Client: My target is a bacterial SnoaL-like domain-containing protein: MSTPYDIVKEHYAASARQDFAGMFANVSDTVEWTEMAGFPCAGTWIGPQAVIDNVFKVLGSTWDNYRFDLEQLVDGGDVVVGIGTYSGSYRATGKPMQARVAHVWRIASGKVVKFEQFTDTLLVANVMR

The starting design is a 73-residue minibinder: QIKIKNLSPEARQFFNMLLYLARRARKDGDSKYSKSVYSLLKDLREYLSEDDAFALLAAQGFDISREEFKKNQ

The predicted pose of the binder on its target:
């Protein structure tokens, strides 16, 4: 039985491989996935399709070399926190961005049911103009 | 023959998103692919010819209609 910590660890490993099947293997079909207010993809997106449509596709379409580098994974039991850094260049401006980020994951019954992103939206917005 | 491993990082990212959604639709028994699948195909055209994109999909076992794709552009 995978722990919540192991579930999130595998999500990040799959993400580094661009393995979308692995990224969502243990994510609830009704996950509430929140990108922080002020971020380009801001909103609460329900389910893997909405997350791909409104977060991953958008980032891939508007940024060059957009990536998250995991630096620390904190085991809070049913709540797991991934701490790391976003980087990329905004296509419309060519400006590079680097912003620290925390991801808060909530696991219930072996599935991710909630995700929340927190980052420095000023740093991100500043390179978009 | 074009293969996934030979795609640029950008093309590979979009193709992997597309492939996930197409496989999910198949698992769910859906006879039509979502607008998301066709939108990802459109984005993929930034990096690949239409012929190469459809050849890759066929190689992965997906027979996505070119006519349906044109209707969803």
């Amino acid at each position: 039985m995978s722990t919540p910590y192991d579930i999130v660890k595998e999500h990040y490993a799959a993400s580094a491989r661009q393995d979308f099947a692995g990224m969502f293997a243990n994510v609830s079909d009704t996950v509430e996935w929140t990108e922080m207010a002020g971020f380009p993809c801001a909103g609460t997106w329900i389910g893997p399709q909405a997350v791909i449509d409104n977060v991953f596709k958008v980032l891939g379409s508007t940024w060059d070399n957009y990536r998250f580098d995991l630096e620390q994974l904190v085991d809070g039991g049913d709540v797991v926190v991934g701490i790391g850094t976003y980087s990329g260049s905004y296509r419309a401006t060519g400006k590079p961005m680097q912003a620290r980020v925390a991801h808060v994951w909530r696991i219930a019954s072996g599935k991710v049911v909630k995700f929340e992103q927190f980052t420095d939206t000023l740093l991100v917005a500043n390179v978009m103009r | 023959q074009i293969k996934i491993k030979n795609l640029s990082p950008e093309a590979r990212q979009f193709f992997n998103m597309l492939l996930y959604l197409a496989r999910r639709a198949r698992k769910d028994g859906d006879s039509k692919y979502s607008k998301s699948v066709y939108s990802l195909l459109k984005d993929l055209r930034e990096y690949l010819s239409e012929d190469d994109a459809f050849a890759l999909l066929a190689a992965q076992g997906f027979d996505i209609s070119r006519e349906e794709f044109k209707k969803n552009q």

How does it sit?

Consultant: All the structures and outcomes here come from computation, so they are plausible but untested. Binder helix 1 lays M17, Y20 and L21 against a hydrophobic patch around target F20 and I52, flanked by binder F14 and R24. Helix 2 adds mostly polar contacts with target D53, K57, S61 and R91.

Client: If the binder carries F14L, does predicted binding get stronger?

Consultant: No, it weakens. The ring rests on target G60 and S61, whereas leucine finds no lasting contact, and hydrogen bonds to target Q18, S61 and R91 disappear elsewhere. The starting design remains the incumbent, our best so far.

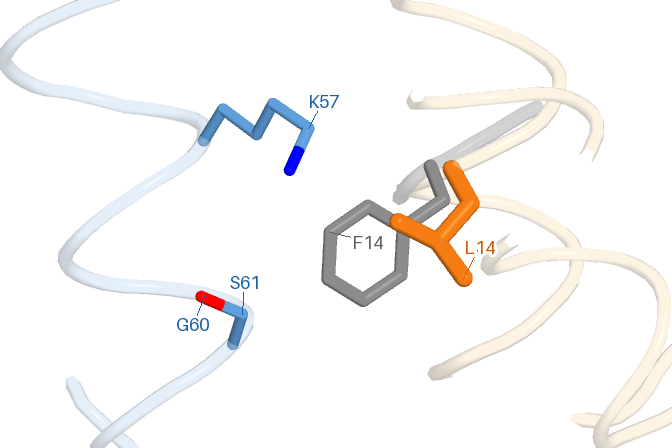
F14L beside target K57, G60 and S61, with the old side chain gray, the new one orange and target residues blue. These views use one predicted model apiece and draw its polar contacts as dashes; the text goes by what most predictions agree on, which may be fewer bonds.

Client: Which direction does binding move with R24Y?

Consultant: Sharply downward, in the prediction. Arginine, on helix 1, forms a salt bridge with target D29 and lies against P48. The mutant has no reliable docked position, perhaps because tyrosine cannot replace that charge pairing.

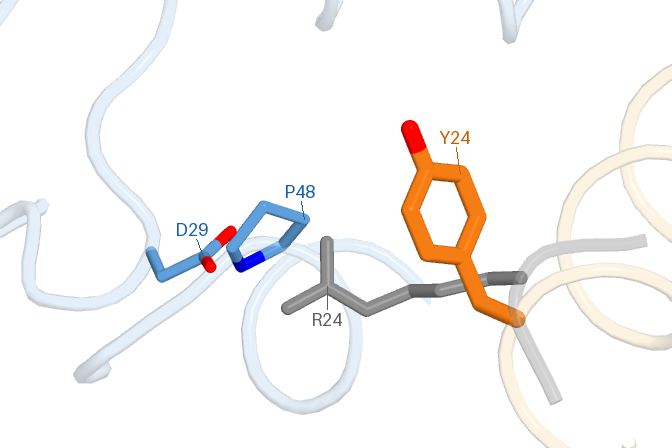
R24Y overlaid on the earlier pose, with target D29 and P48.

Client: Is the L21R, S34K, L40I mutant a stronger binder than the incumbent, or a weaker one?

Consultant: A much weaker one, as modelled, with no dependable placement. In the incumbent, L21 touches target Q49 and I52, while on helix 2, S34 grazes target Q49 and L40 meets target K57. A charge beside I52 may be costly, but the mutations cannot be judged separately.

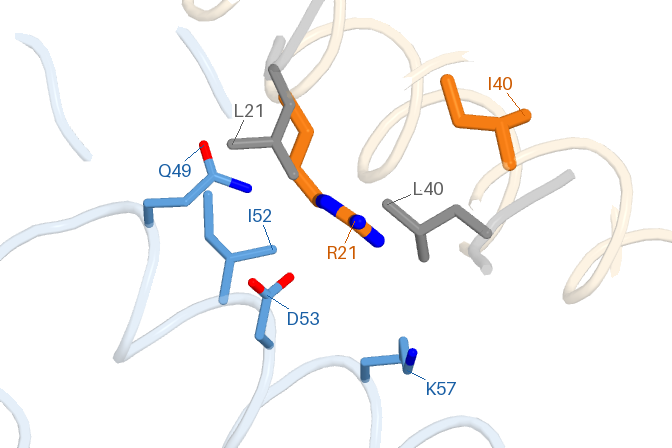
L21R and L40I near target Q49, I52, D53 and K57.

Client: Would Q13R, S34H and S36P together strengthen binding?

Consultant: No, it is predicted to weaken. R13 leans on target F20, which glutamine only brushes, but H34 has no regular partner. P36 trades serine's hydrogen bond to target D53 for contact with Q49, and binder D43 loses its bond to target S61. Proline may also strain helix 2, though no single cause is isolated.

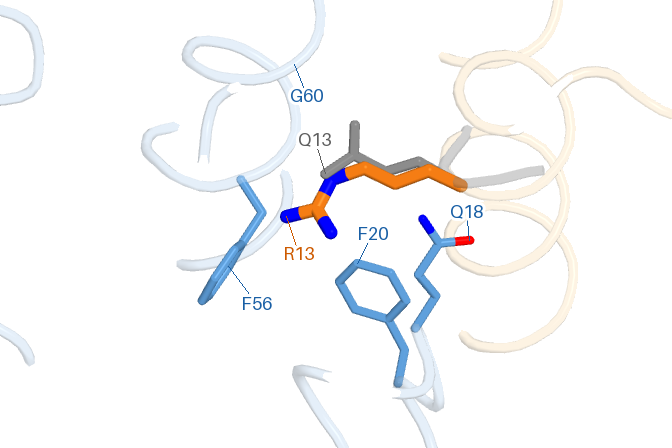
Q13R near target Q18, F20, F56 and G60.

Client: Which way does binding go with D43E?

Consultant: Upward, by prediction, making this the incumbent. Aspartate, on helix 2, has a salt bridge to target K57 and a hydrogen bond to S61; glutamate instead lies against K57. Binder F14 gains contact with target K57 and binder S36 with target Q49, while binder R12 loses its bond to target Q18. The longer side chain may let the helices settle better.

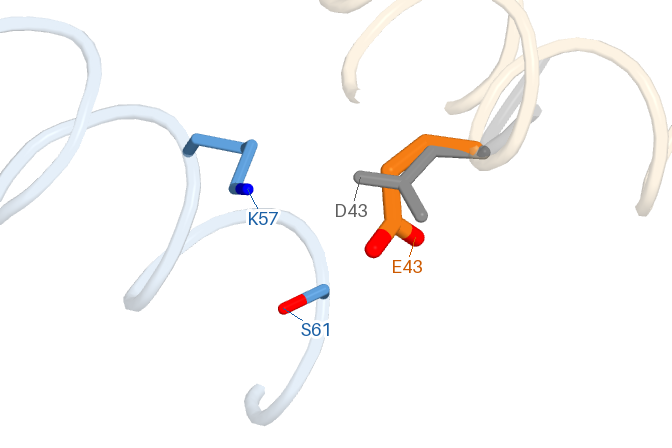
D43E with target K57 and S61.

Client: On this incumbent, does F14L make a stronger or weaker binder?

Consultant: A far weaker one, computationally. The ring now spans target K57, G60 and S61, and leucine holds none of them. New contacts elsewhere, including a salt bridge from binder E43 to target K57, apparently cannot compensate.

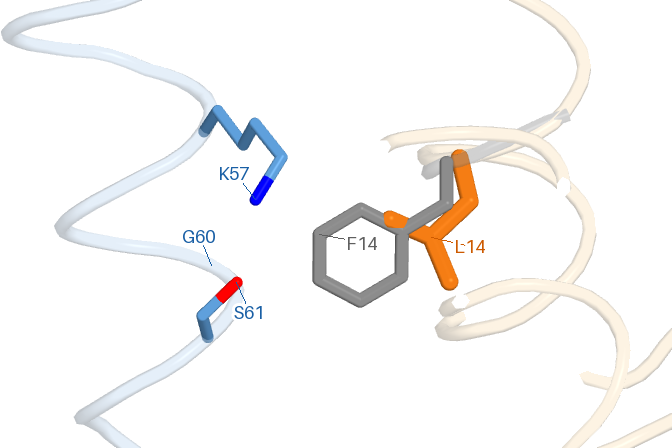
F14L with target K57, G60 and S61.

Client: If the binder carries L19V, does binding strengthen?

Consultant: No, predicted binding stays about the same. Neither side chain at this helix 1 position engages the target. Binder R12 regains its bond to target Q18, but the incumbent keeps leucine.

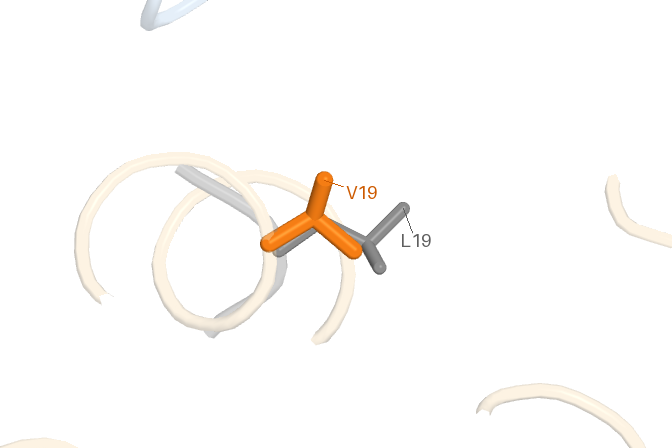
L19V, with no target residue near enough to draw.

Client: Where does binding move with E10Q, Q13N and S39G?

Consultant: Upward, in the model, and all three carry forward. Before and after, position 10 skims target N65, and position 13 skims target Q18, F20 and G60. G39 gives up serine's hydrogen bond to target K57, while binder S36 gains one to target Q49. These contacts do not clearly explain the gain, and no mutation alone earns the credit.

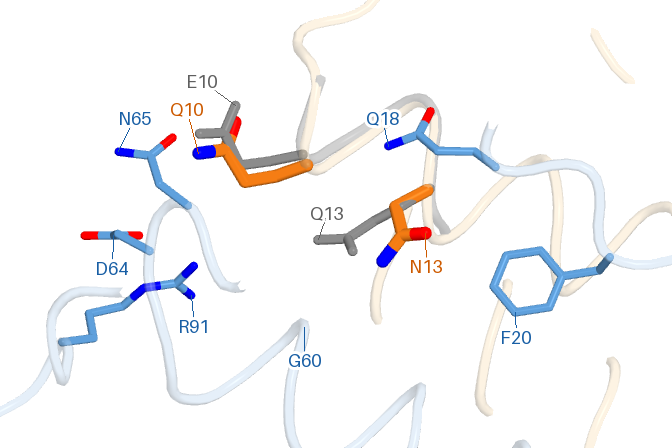
Q13N and E10Q near target Q18, F20, G60, D64, N65 and R91.

Client: Which describes the P9S mutant, stronger or weaker?

Consultant: Much weaker, as predicted, with no trustworthy binding position. P9 only grazes target Q18, so contacts explain little. Proline's rigidity may help set up the start of helix 1.

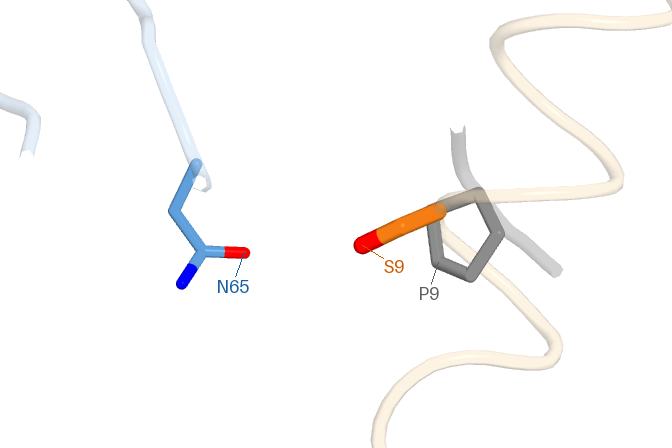
P9S overlaid on the earlier pose, near target N65.

Client: Would L18A make binding stronger?

Consultant: Yes, predicted binding strengthens, and this becomes the incumbent. Neither side chain at this helix 1 position holds the target. However, binder K32 and Y33 now meet target Q49, binder S36 rests on it less, and binder D28 approaches the like-charged target D29. Removing bulk may let helix 2 shift.

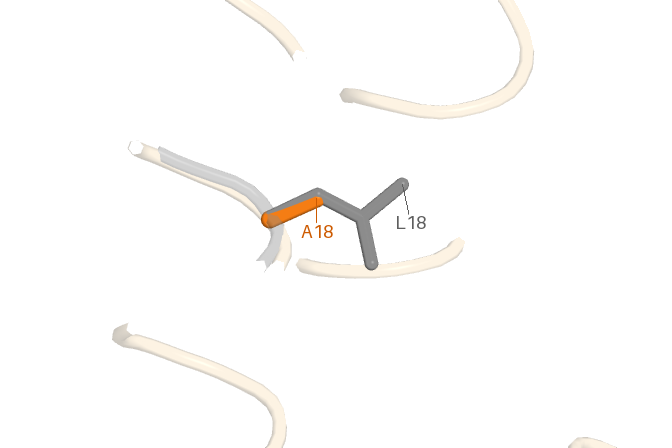
L18A, with no target residue within drawing range.

Client: Which direction does M17F take binding?

Consultant: Steeply downward, in the prediction. Methionine nestles among target F20, I52, F56 and K57, and the mutant cannot be placed convincingly. A rigid ring probably fits poorly where a flexible chain adapts.

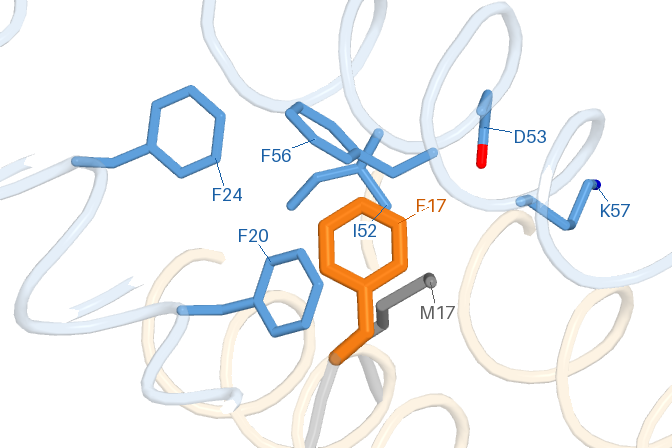
M17F overlaid on the earlier pose, among target F20, F24, I52, D53, F56 and K57.

Client: Is the K32R mutant stronger than the incumbent, or weaker?

Consultant: Weaker, as modelled. Lysine, on helix 2, lies against target Q49, and arginine loses that contact. Positive charge alone seems insufficient.

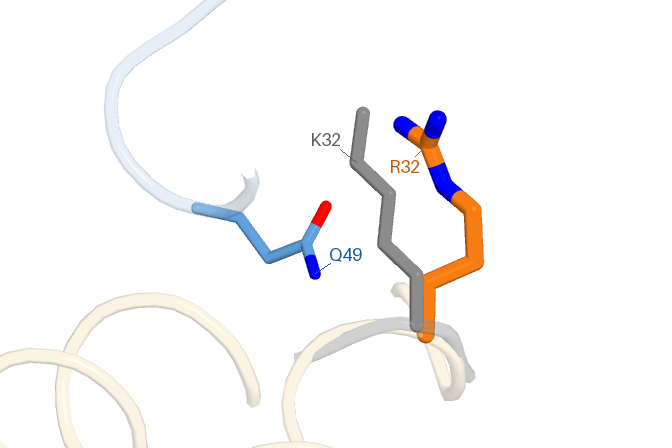
K32R near target Q49.

Client: Would K32G strengthen binding?

Consultant: No, it is expected to weaken greatly. Position 32 and binder Y33 both leave target Q49, although binder S36 settles against it and binder D28 withdraws from target D29. Glycine offers no side chain and may loosen the helix.

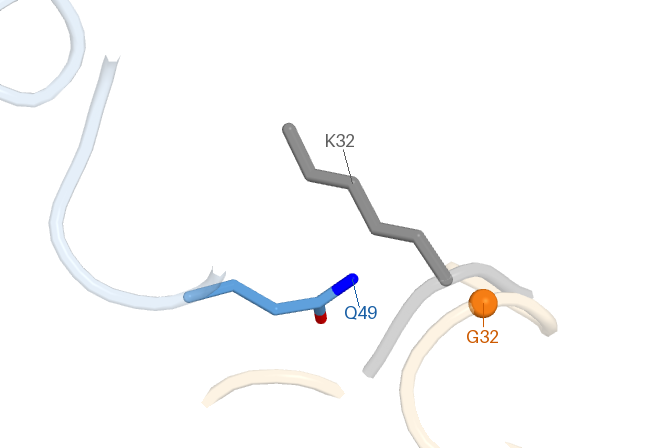
K32G near target Q49.

Client: Which way does binding move with K32L, S36G and E43A?

Consultant: Far downward, by prediction. Along helix 2, L32 loses target Q49, G36 forfeits hydrogen bonds to target Q49 and D53, and A43 loses target K57. Binder N13 also leaves target F20. Any of these losses could contribute.

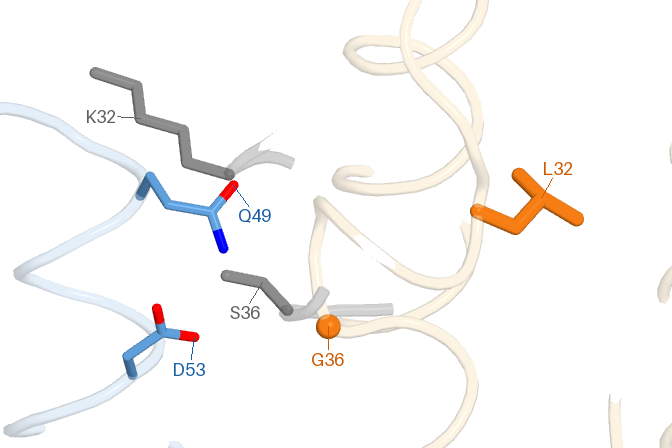
S36G and K32L near target Q49 and D53.

Client: Do M17D, K32P and Y33N make a stronger or weaker binder?

Consultant: A far weaker one, computationally, without a credible docked arrangement. They replace the methionine in the target's hydrophobic patch and the pair resting on target Q49. Burying a charge and putting proline in a helix are both plausible culprits.

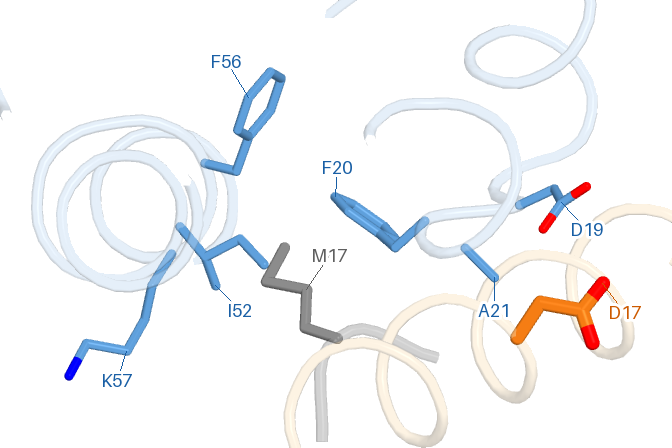
M17D overlaid on the earlier pose, among target D19, F20, A21, I52, F56 and K57.

Client: If the binder carries A58K, does binding get stronger?

Consultant: No, modelled binding is essentially unchanged. Both side chains at this helix 3 position stay clear of the target, and the incumbent keeps alanine.

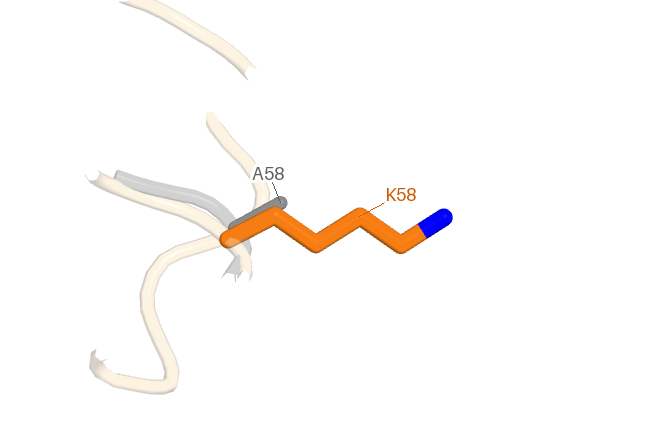
A58K, with no target residue close enough to show.

Client: Where does binding go with K5S, N6D and F14L?

Consultant: Sharply downward, in the model. Loop positions 5 and 6 have no stable target contact either way, while L14 again loses target K57, G60 and S61. Binder K32 and Y33 leave target Q49, though binder Y47 bonds to target R91. F14L is the likely cause, given its effect alone.

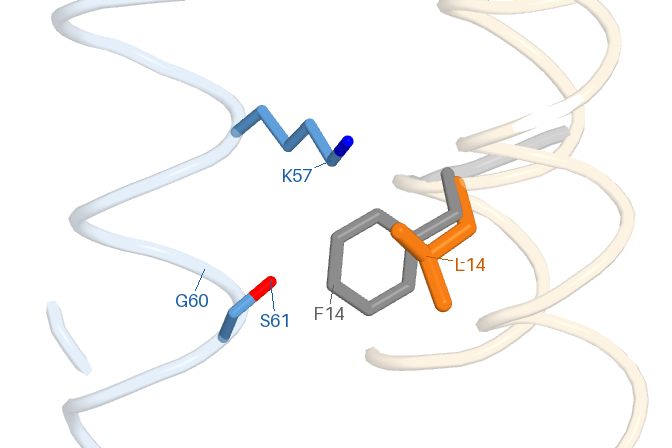
F14L near target K57, G60 and S61.

Client: Is the F14H mutant stronger or weaker?

Consultant: Much weaker, as predicted. Histidine keeps target G60 but loses K57 and S61. Binder E43 bonds to target S61, yet binder K32 and Y33 release target Q49. The smaller, more polar ring seems unable to cover this surface.

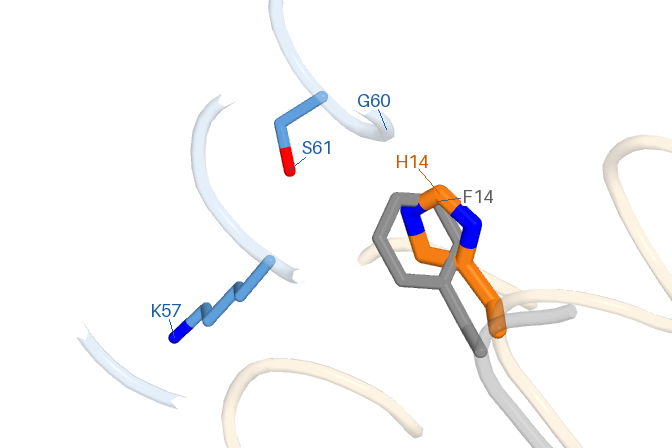
F14H near target K57, G60 and S61.

Client: Which design is best overall?

Consultant: The incumbent carrying E10Q, Q13N, L18A, S39G and D43E, which is predicted to bind far better than the start, with a confidently modelled interface: QIKIKNLSPQARNFFNMALYLARRARKDGDSKYSKSVYGLLKELREYLSEDDAFALLAAQGFDISREEFKKNQ

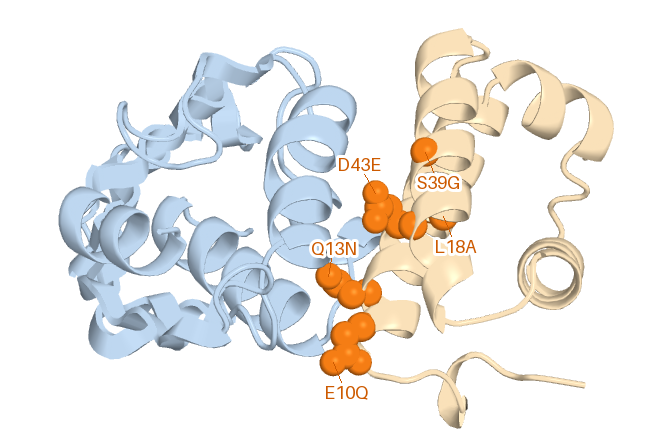
The final complex, with the target pale blue, the binder pale orange and side chains changed from the start as orange spheres.

Client: What does this target want from a binder?

Consultant: The predictions favor a hydrophobic face on helix 1. Binder F14 supplies a broad nonpolar ring over target K57, G60 and S61, and binder M17 a flexible chain among target F20, I52 and F56. Binder Y20 and L21 complete that face, though neither is tested alone. At its edge, binder R24 provides a positive charge for target D29.

On helix 2, they favor lysine at 32 beside Y33 against target Q49, and glutamate over aspartate at 43 against target K57. Binder S36 hydrogen-bonds to target Q49 and D53, and binder E46 pairs with target R91, although their individual worth is unknown. Away from the interface, alanine is preferred to leucine at binder position 18, while 19 and 58 tolerate the changes tried.

The predictions argue against leucine or histidine at 14, phenylalanine at 17, tyrosine at 24, and replacing P9 or K32. Less certainly, they discourage charges in the hydrophobic face and prolines within helix 2.